# Designing a minibinder against a FAS1-like dehydratase domain

The surface covered by the binder combined an exposed strand edge with a largely hydrophobic patch of helices and loops. It belonged to a FAS1-like dehydratase domain-containing protein from an unclassified Sphingopyxis, and the sequence used may represent one domain of that protein.

Target sequence: MNPGLFDRTTRGLSLPDVTLTVDARAVSFFAETLGMPPAPDGSAPPTFFTFVDAAADVARRRRGEPTILERIRCDQNYLLHGEESYDLMDSIRAGDRLTVRARIADFYDSSRGHLEFAVIEQSAVEEARGLLLRARRVYIHRMIA

Starting binder, 63 residues: MKIVINFRKRLTKKQQKEANEIYERHKKAAPTEEELQFLKYIVETAVYIKHSGIPQDFREVSR

This is the structural model for those sequences.
Amino acid sequence: MNPGLFDRTTRGLSLPDVTLTVDARAVSFFAETLGMPPAPDGSAPPTFFTFVDAAADVARRRRGEPTILERIRCDQNYLLHGEESYDLMDSIRAGDRLTVRARIADFYDSSRGHLEFAVIEQSAVEEARGLLLRARRVYIHRMIA
Amino acid sequence: MKIVINFRKRLTKKQQKEANEIYERHKKAAPTEEELQFLKYIVETAVYIKHSGIPQDFREVSR
């Protein structure tokens, strides 16, 4: 049986928190790339956690910590696709002071062993407004070419 | 309220060209290789989301 590429010893690991301030230019850039005008109140599009998630991994690397992908040994050459879902309580806004929390929640296989799955659970908490969202991301390796 | 993004497919050739054009316009502002890689990832992801049909009005996706 092929044990897969993901590092399953990381199951249950809660990563150290990452704090960051949401740059207004990042919100505008992301909205522009989506083809949308920025909101007058500084609200980011509902999918903006994609930007925040990536920025958090940059911050982790700069602190000398492995990224989420490095911890689970995600291999781009085997990455078939992923899924991301959000449970949204409030919007991310320019200027927000966010705490990003991440946990490597689970790993599982397809019934035939052709796919392996890594489940990441995250949240974004804003200093003044509290919990803004929860996110669940599933990375998928195709183990047979 | 919940939204789902399915990154099931790579960008189409046309979408990749769109992403590359945006990347080329902005890469001068990214002075390090790390910043270039971040920019490329974000642009490709945003282009994918743009063409995914996901609602982008937060008032429609939140409670």
């Amino acid at each position: 049986m092929n044990p897969g590429l993901f590092d399953r010893t990381t199951r249950g690991l809660s990563l150290p928190d990452v704090t960051l301030t949401v740059d207004a230019r990042a919100v505008s850039f992301f909205a522009e790339t989506l083809g949308m005008p920025p909101a007058p109140d500084g609200s980011a599009p509902p999918t903006f956690f994609t930007f925040v998630d990536a920025a958090a991994d940059v911050a982790r690397r700069r602190r000398g910590e492995p990224t989420i992908l490095e911890r689970i040994r995600c291999d781009q050459n085997y990455l078939l696709h992923g899924e991301e879902s959000y449970d949204l309580m409030d919007s991310i806004r320019a200027g927000d002071r966010l705490t990003v929390r991440a946990r490597i929640a689970d790993f599982y296989d397809s019934s035939r062993g052709h796919l392996e799955f890594a489940v990441i659970e995250q949240s974004a908490v804003e200093e003044a407004r509290g919990l803004l969202l929860r996110a669940r991301r599933v990375y998928i390796h195709r183990m047979i070419a | 309220m919940k939204i789902v993004i399915n990154f099931r497919k790579r960008l189409t050739k046309k979408q990749q060209k769109e992403a590359n054009e945006i990347y080329e316009r902005h890469k001068k502002a990214a002075p390090t290789e790390e910043e270039l890689q971040f920019l490329k990832y974000i642009v490709e992801t945003a282009v994918y989301i743009k063409h995914s049909g996901i609602p982008q009005d937060f008032r429609e996706v939140s409670r």

The binder's first strand paired with the target strand running from H81 to L88. Its second helix lay across target F29 to L34 and T50 to R62, while a following loop and third helix reached target M36, P46 and L88.

All structures and effects described here are model predictions, plausible but untested by experiment. Every edit was made to the binder, and each design was built on and compared with the baseline, the best design up to that point.

## Design 1: Q56E+F58Y

Q56E+F58Y was predicted to diminish binding sharply. In the baseline, binder Q56 lay against target L34 and M36, and binder F58 against target P46, L88, D90 and S91. The variant could not be placed reliably, so its contacts were unknown. A new charge or hydroxyl may have suited these partly hydrophobic sites poorly, but the edits could not be judged separately.

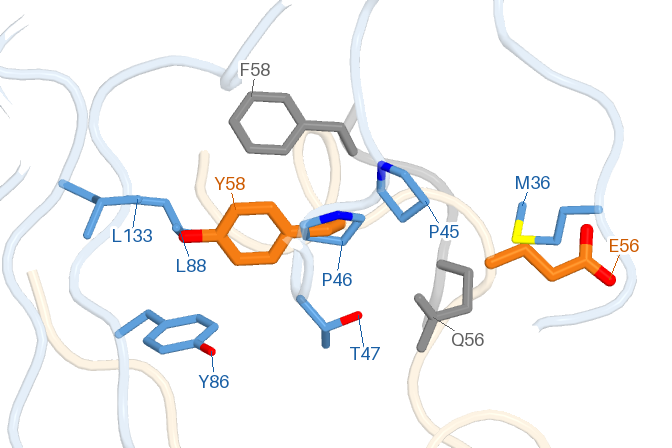
Q56E+F58Y laid onto the baseline pose near target M36, P46 and L88, with old side chains gray, new ones orange and target residues blue. Throughout, dashed lines are the polar contacts of just the one model drawn; a bond that most other predictions lack is treated as absent in the text.

## Design 2: F38L+Q56Y

The calculation strongly disfavored F38L+Q56Y. Binder F38, on the second helix, had covered target F51, A54, A55 and V58. Leucine offered less surface for that patch, while tyrosine added bulk at binder position 56. Either could have contributed, and no trustworthy pose emerged to distinguish them.

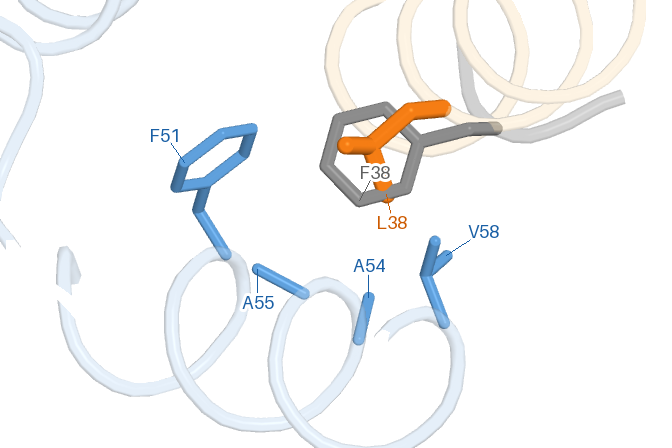
F38L beside target F51, A54, A55 and V58.

## Design 3: Q56L

Q56L was predicted to boost binding, and it became the baseline. Like glutamine, the leucine touched target L34 and M36, but a hydrocarbon side chain probably matched these nonpolar neighbors better than an amide. Elsewhere, binder M1 reached target P46 and binder D57 reached target M36, while binder I3 lost target L88 and binder F58 lost target D90.

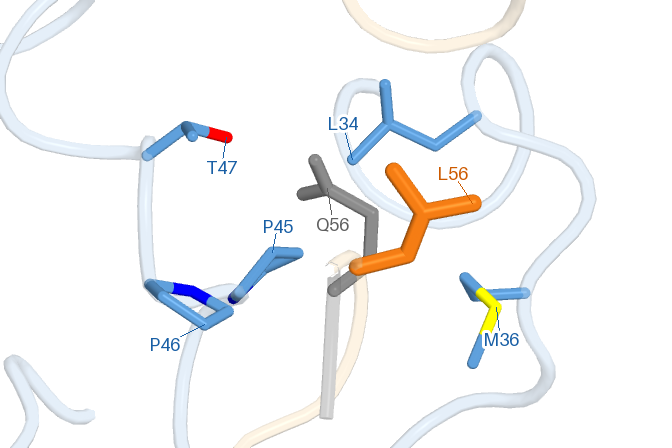
Q56L near target L34, M36 and P46.

## Design 4: F7L+R8K+F38A+P55L

F7L+R8K+F38A+P55L was expected to be a much weaker binder. Binder A38 only grazed target A54 and V58, leaving most of the phenylalanine's patch uncovered. Binder L7 kept its backbone hydrogen bond to target G82 but lost the ring's contacts with target H81 and E84. Binder K8 rested on target H81, binder L55 stayed marginal, and binder E34 lost its salt bridges to target R61 and R62. Removing the aromatic rings was a plausible cause, though no edit was isolated.

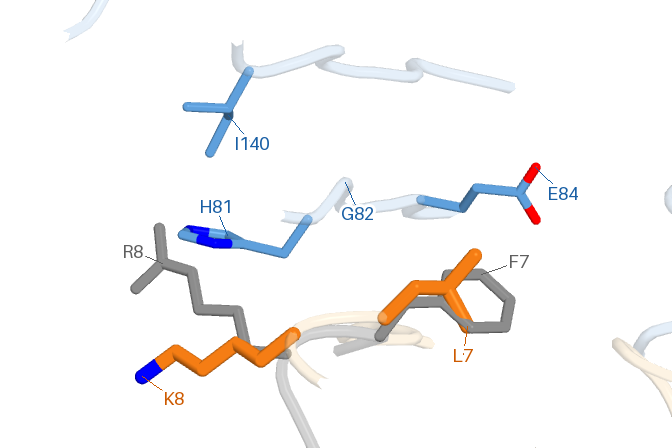
F7L+R8K near target H81, G82 and E84.

## Design 5: I3L+N6D+Y41H+F58W

The calculation favored I3L+N6D+Y41H+F58W, and all four edits entered the baseline. Binder W58 kept the phenylalanine's contacts with target P46, L88 and S91, reached target D90, and hydrogen-bonded to the backbone of target A44. Tryptophan can do this because it carries an NH donor on a broad ring.

Binder L3 added target T47 and L88 to the isoleucine's contacts with target P46 and Y86. Binder D6 stayed peripheral, and binder H41 largely withdrew from target A54. The gain belonged to the combination.

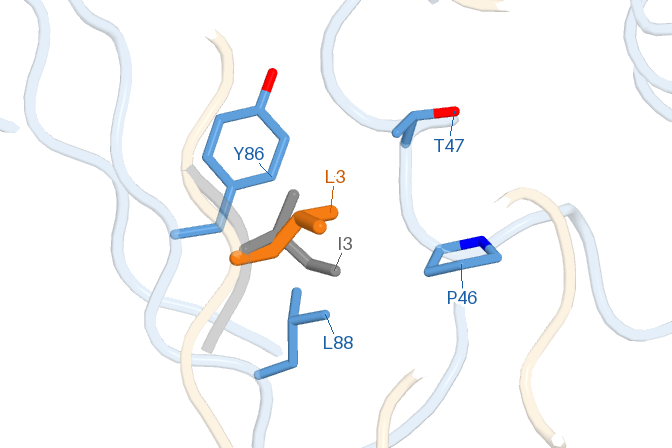
I3L among target P46, T47, Y86 and L88.

## Design 6: F38P

F38P was predicted to diminish binding severely. Of target F51, A54, A55 and V58, the proline retained only V58, although binder I42 picked up target A54. Proline is small and lacks the backbone NH used in helical hydrogen bonding, so it may have both uncovered the patch and strained the binder's helix.

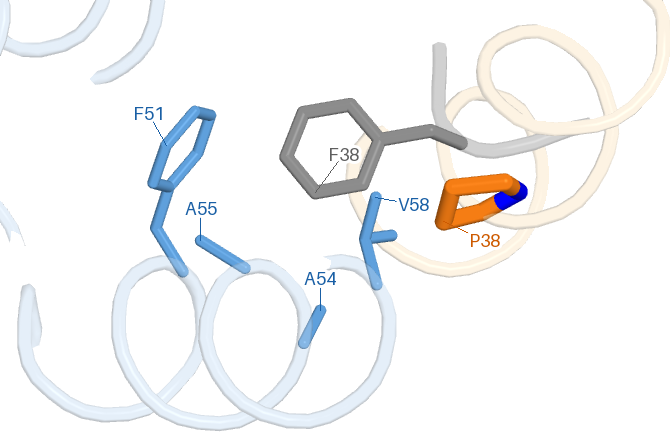
F38P facing target F51, A54, A55 and V58.

## Design 7: L3I

L3I left predicted binding about the same, and the baseline kept leucine. The isoleucine preserved the backbone hydrogen bond to target Y86 and contacts with target P46, T47 and L88, but no longer leaned against Y86. Binder E34 also loosened from target V58 and R62. Either isomer seemed adequate, suggesting that I3L was not the main source of the gain in design 5.

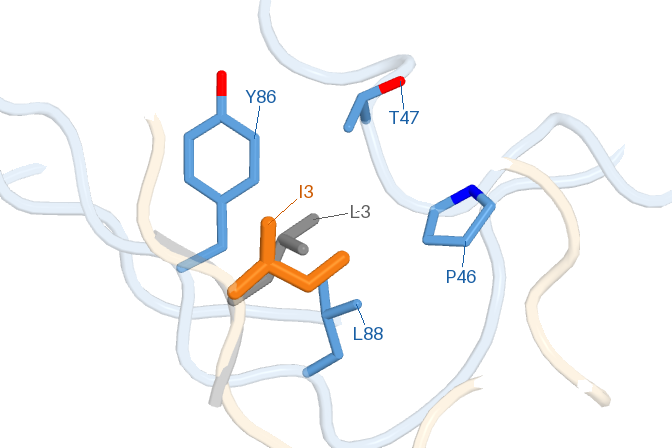
L3I among target P46, T47, Y86 and L88.

## Design 8: K2D+F7L+L39Y+V61I

A far weaker binder was expected from K2D+F7L+L39Y+V61I, and its placement on the target was uncertain. The edits put a negative charge near target D87, removed the ring beside target H81 and E84, and enlarged the side chains facing target F29 and P46. Repulsion, lost packing and crowding were all possible explanations.

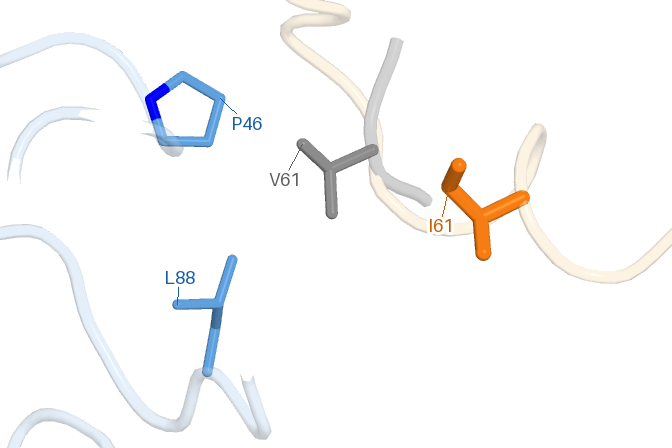
V61I laid onto the baseline pose near target P46 and L88.

## Design 9: A46Y

A46Y was heavily disfavored by the calculation. Binder A46, on the second helix, had nestled against target F30 and T33. Tyrosine touched these and target F29 and F51 as well, so the wider contact brought no benefit. The site probably had room for only a small side chain, and a ring may have disturbed how the helix sat.

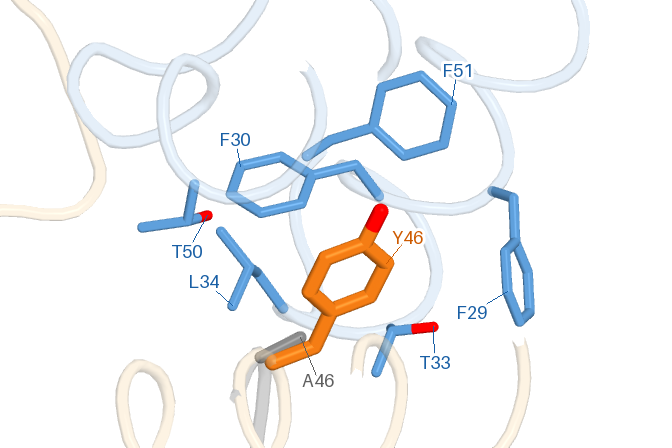
A46Y near target F29, F30, T33 and F51.

## Design 10: I5Y+F7L

For I5Y+F7L, the prediction was greatly diminished binding. Binder Y5 kept the backbone hydrogen bond to target E84 and gained a hydrogen bond to target Y86, but lost the isoleucine's contact with target T47. Binder L7 lost both target H81 and the backbone hydrogen bond to target G82, and binder F38 slipped from target V58. The new polar bond apparently could not offset a loosened strand pairing and poorer packing.

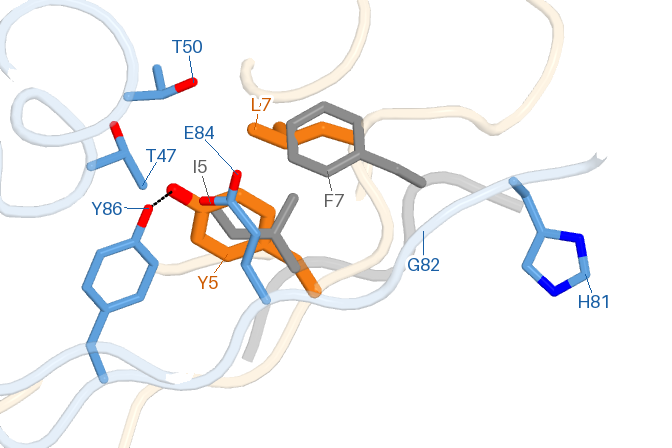
I5Y+F7L near target T47, H81, G82, E84 and Y86.

## Design 11: L3F+E35T+L56M+V61S

L3F+E35T+L56M+V61S was expected to bind far more weakly. No dependable complex was modelled, so only the old contacts offered clues. Phenylalanine may have crowded the space between target P46, T47, Y86 and L88, and serine replaced a hydrophobic partner of target P46. Methionine brought more flexibility beside target L34 and M36, whereas binder E35 had only brushed target R62.

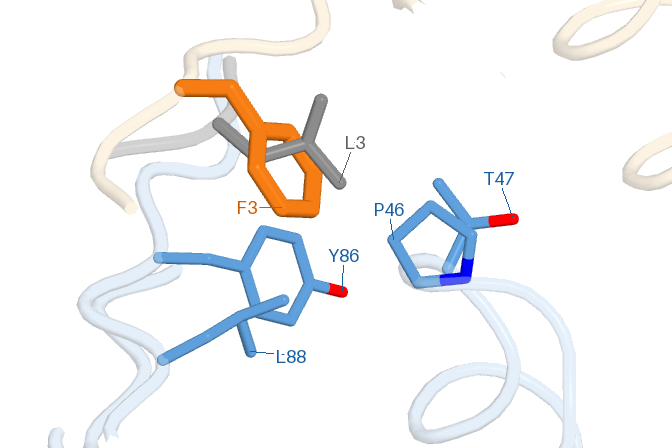
L3F beside target P46, T47, Y86 and L88.

## Design 12: E34M+L39I+I49N+L56F

The calculation went strongly against E34M+L39I+I49N+L56F, again without a credible pose. Binder I49 had rested on target L34 and T47, where asparagine would bring polar atoms to a hydrophobic contact. The other edits removed the charge facing target R62, changed the branching beside target F29, and put a ring beside target L34 and M36. Their individual effects remained unknown.

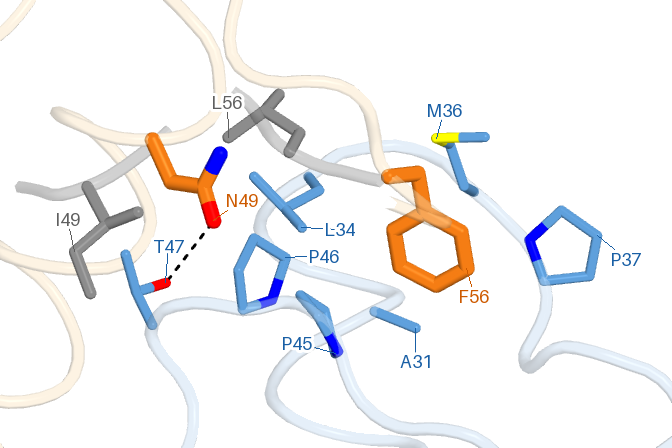
I49N+L56F near target L34, M36, P46 and T47.

## Design 13: L56Y

L56Y was predicted to diminish binding substantially. The tyrosine still touched target L34 and M36, but binder W58 lost target L88 and binder E34 loosened from target V58 and R62. A bulky ring in this loop may have displaced neighboring parts of the binder. Together with design 3, this suggested that the position preferred a medium-sized aliphatic side chain.

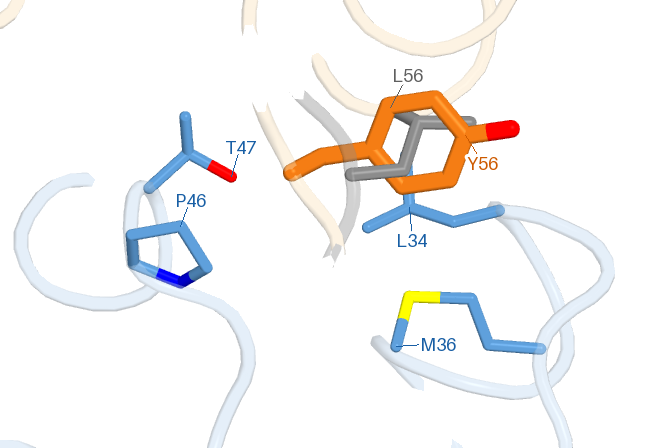
L56Y near target L34, M36, P46 and T47.

## Design 14: E34Q

The calculation was essentially indifferent to E34Q, which was not carried forward. Binder E34 had touched target V58 and formed a salt bridge with target R62, whereas glutamine merely skimmed target R61. The salt bridge therefore seemed dispensable, perhaps because water competes well for charged groups at the rim of an interface.

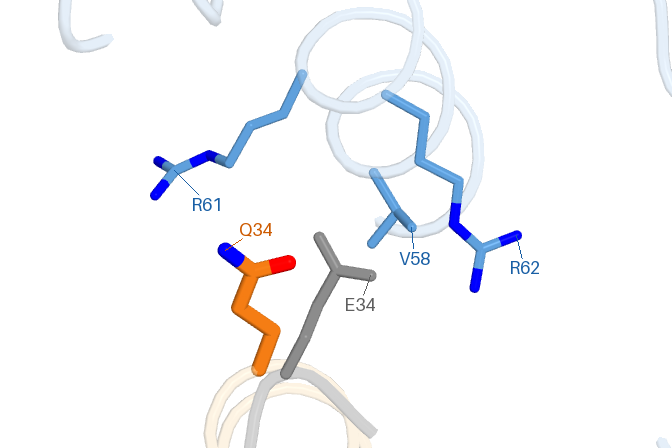
E34Q near target V58, R61 and R62.

## Design 15: R8S+V61L

R8S+V61L was expected to be a stronger binder and became the baseline. Binder S8 gave up the arginine's backbone hydrogen bond to target H81 and its close contact with target G82. Binder L61 met target P46, as valine had. Along the strand, binder K2 gained a salt bridge to target D87 and binder V4 reached target S85. The strand may have settled better, but contacts at the edited positions did not explain the gain.

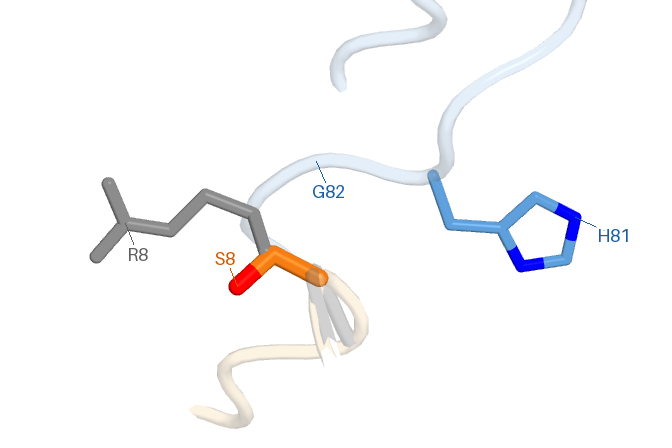
R8S beside target H81 and G82.

## Design 16: I5R+F7L+E34M+L39F

Binding was predicted to fall steeply with I5R+F7L+E34M+L39F. Binder R5 formed a salt bridge with target E84, but it traded target T47 and Y86 for T50 and came near the like charge of target R137. Binder L7 left target H81 and spread toward target R137 and Y139, and binder K2 lost its salt bridge. Binder M34 and F39 kept their predecessors' neighbors. Putting a charge in a hydrophobic site was a likely cost, though not an isolated one.

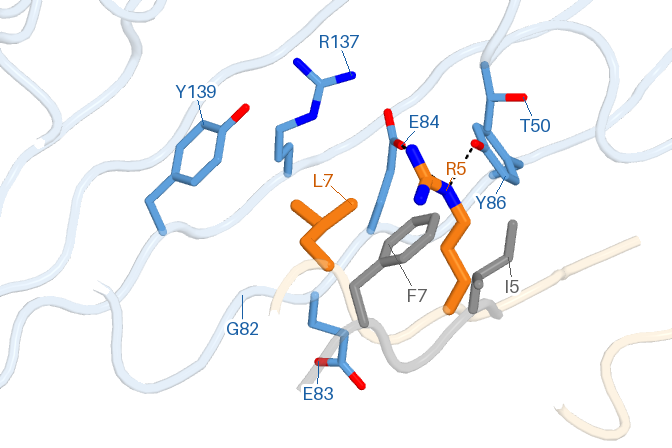
I5R+F7L near target T50, E84, Y86, R137 and Y139.

## Design 17: F38Y

F38Y was disfavored by the calculation. The tyrosine kept target A54, A55 and V58 but lost target F51. Its hydroxyl presumably fitted this nonpolar patch poorly and shifted the ring. The penalty was milder than for proline, consistent with the ring preserving much of the packing.

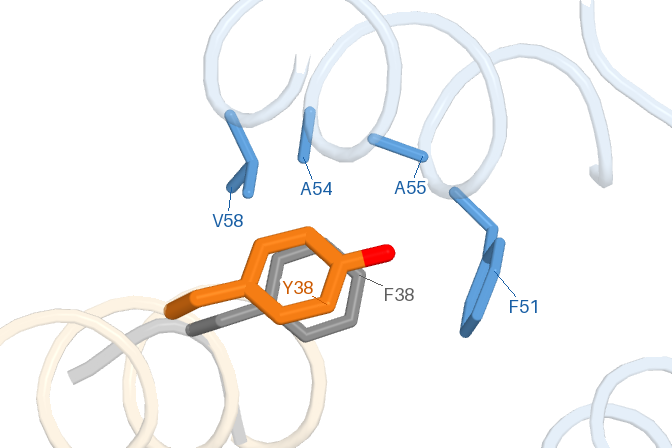
F38Y facing target F51, A54, A55 and V58.

## Design 18: Q37N

Q37N made little difference to predicted binding and was not adopted. Neither side chain made a lasting contact with the target, so shortening this polar residue on the binder's second helix had little to disturb.

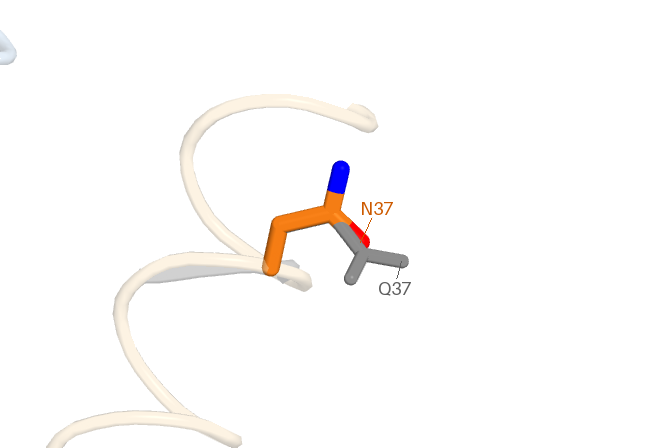
Q37N, with no target residue close enough to be drawn.

## The resulting binder

Design 15 was the best overall and was expected to be a much stronger binder than the starting sequence. It carried I3L+N6D+R8S+Y41H+Q56L+F58W+V61L, and its interface was modelled with confidence.

Its sequence: MKLVIDFSKRLTKKQQKEANEIYERHKKAAPTEEELQFLKHIVETAVYIKHSGIPLDWRELSR

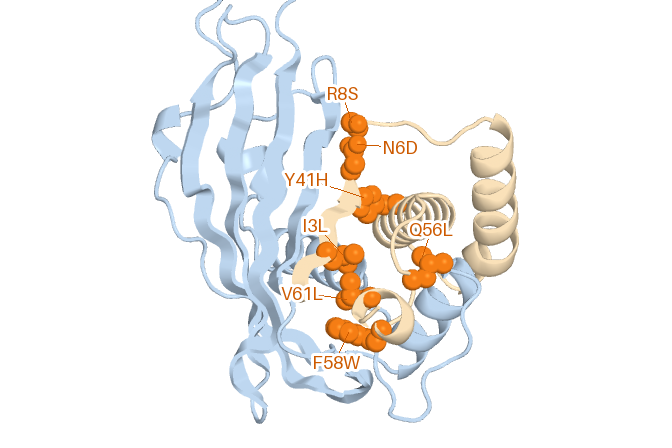
The whole complex, with the target pale blue, the binder pale orange and side chains that differ from the start as orange spheres.

## What the target wants from a binder

The predictions favored a strand paired with the backbone of target G82, E84, Y86 and L88, supported by leucine or isoleucine at binder position 3. Keeping binder I5 and F7 also looked prudent: every design that replaced either was strongly disfavored, although always alongside other edits.

On the second helix, the calculation preferred phenylalanine at binder position 38, covering target F51, A54, A55 and V58, and a small residue at binder position 46, against target F30 and T33. Beyond that helix, it favored leucine at binder position 56 beside target M36. Binder W58 and L61, both against target P46, belonged to favored combinations but were never tested alone.

The predictions argued against proline or tyrosine at binder position 38, tyrosine at 46 or 56, and, less certainly, polar replacements at 5 and 49. Conservative edits at binder positions 34 and 37 mattered little. Overall, hydrophobic side chains of the appropriate size appeared to count for more than extra contacts or a salt bridge at the rim.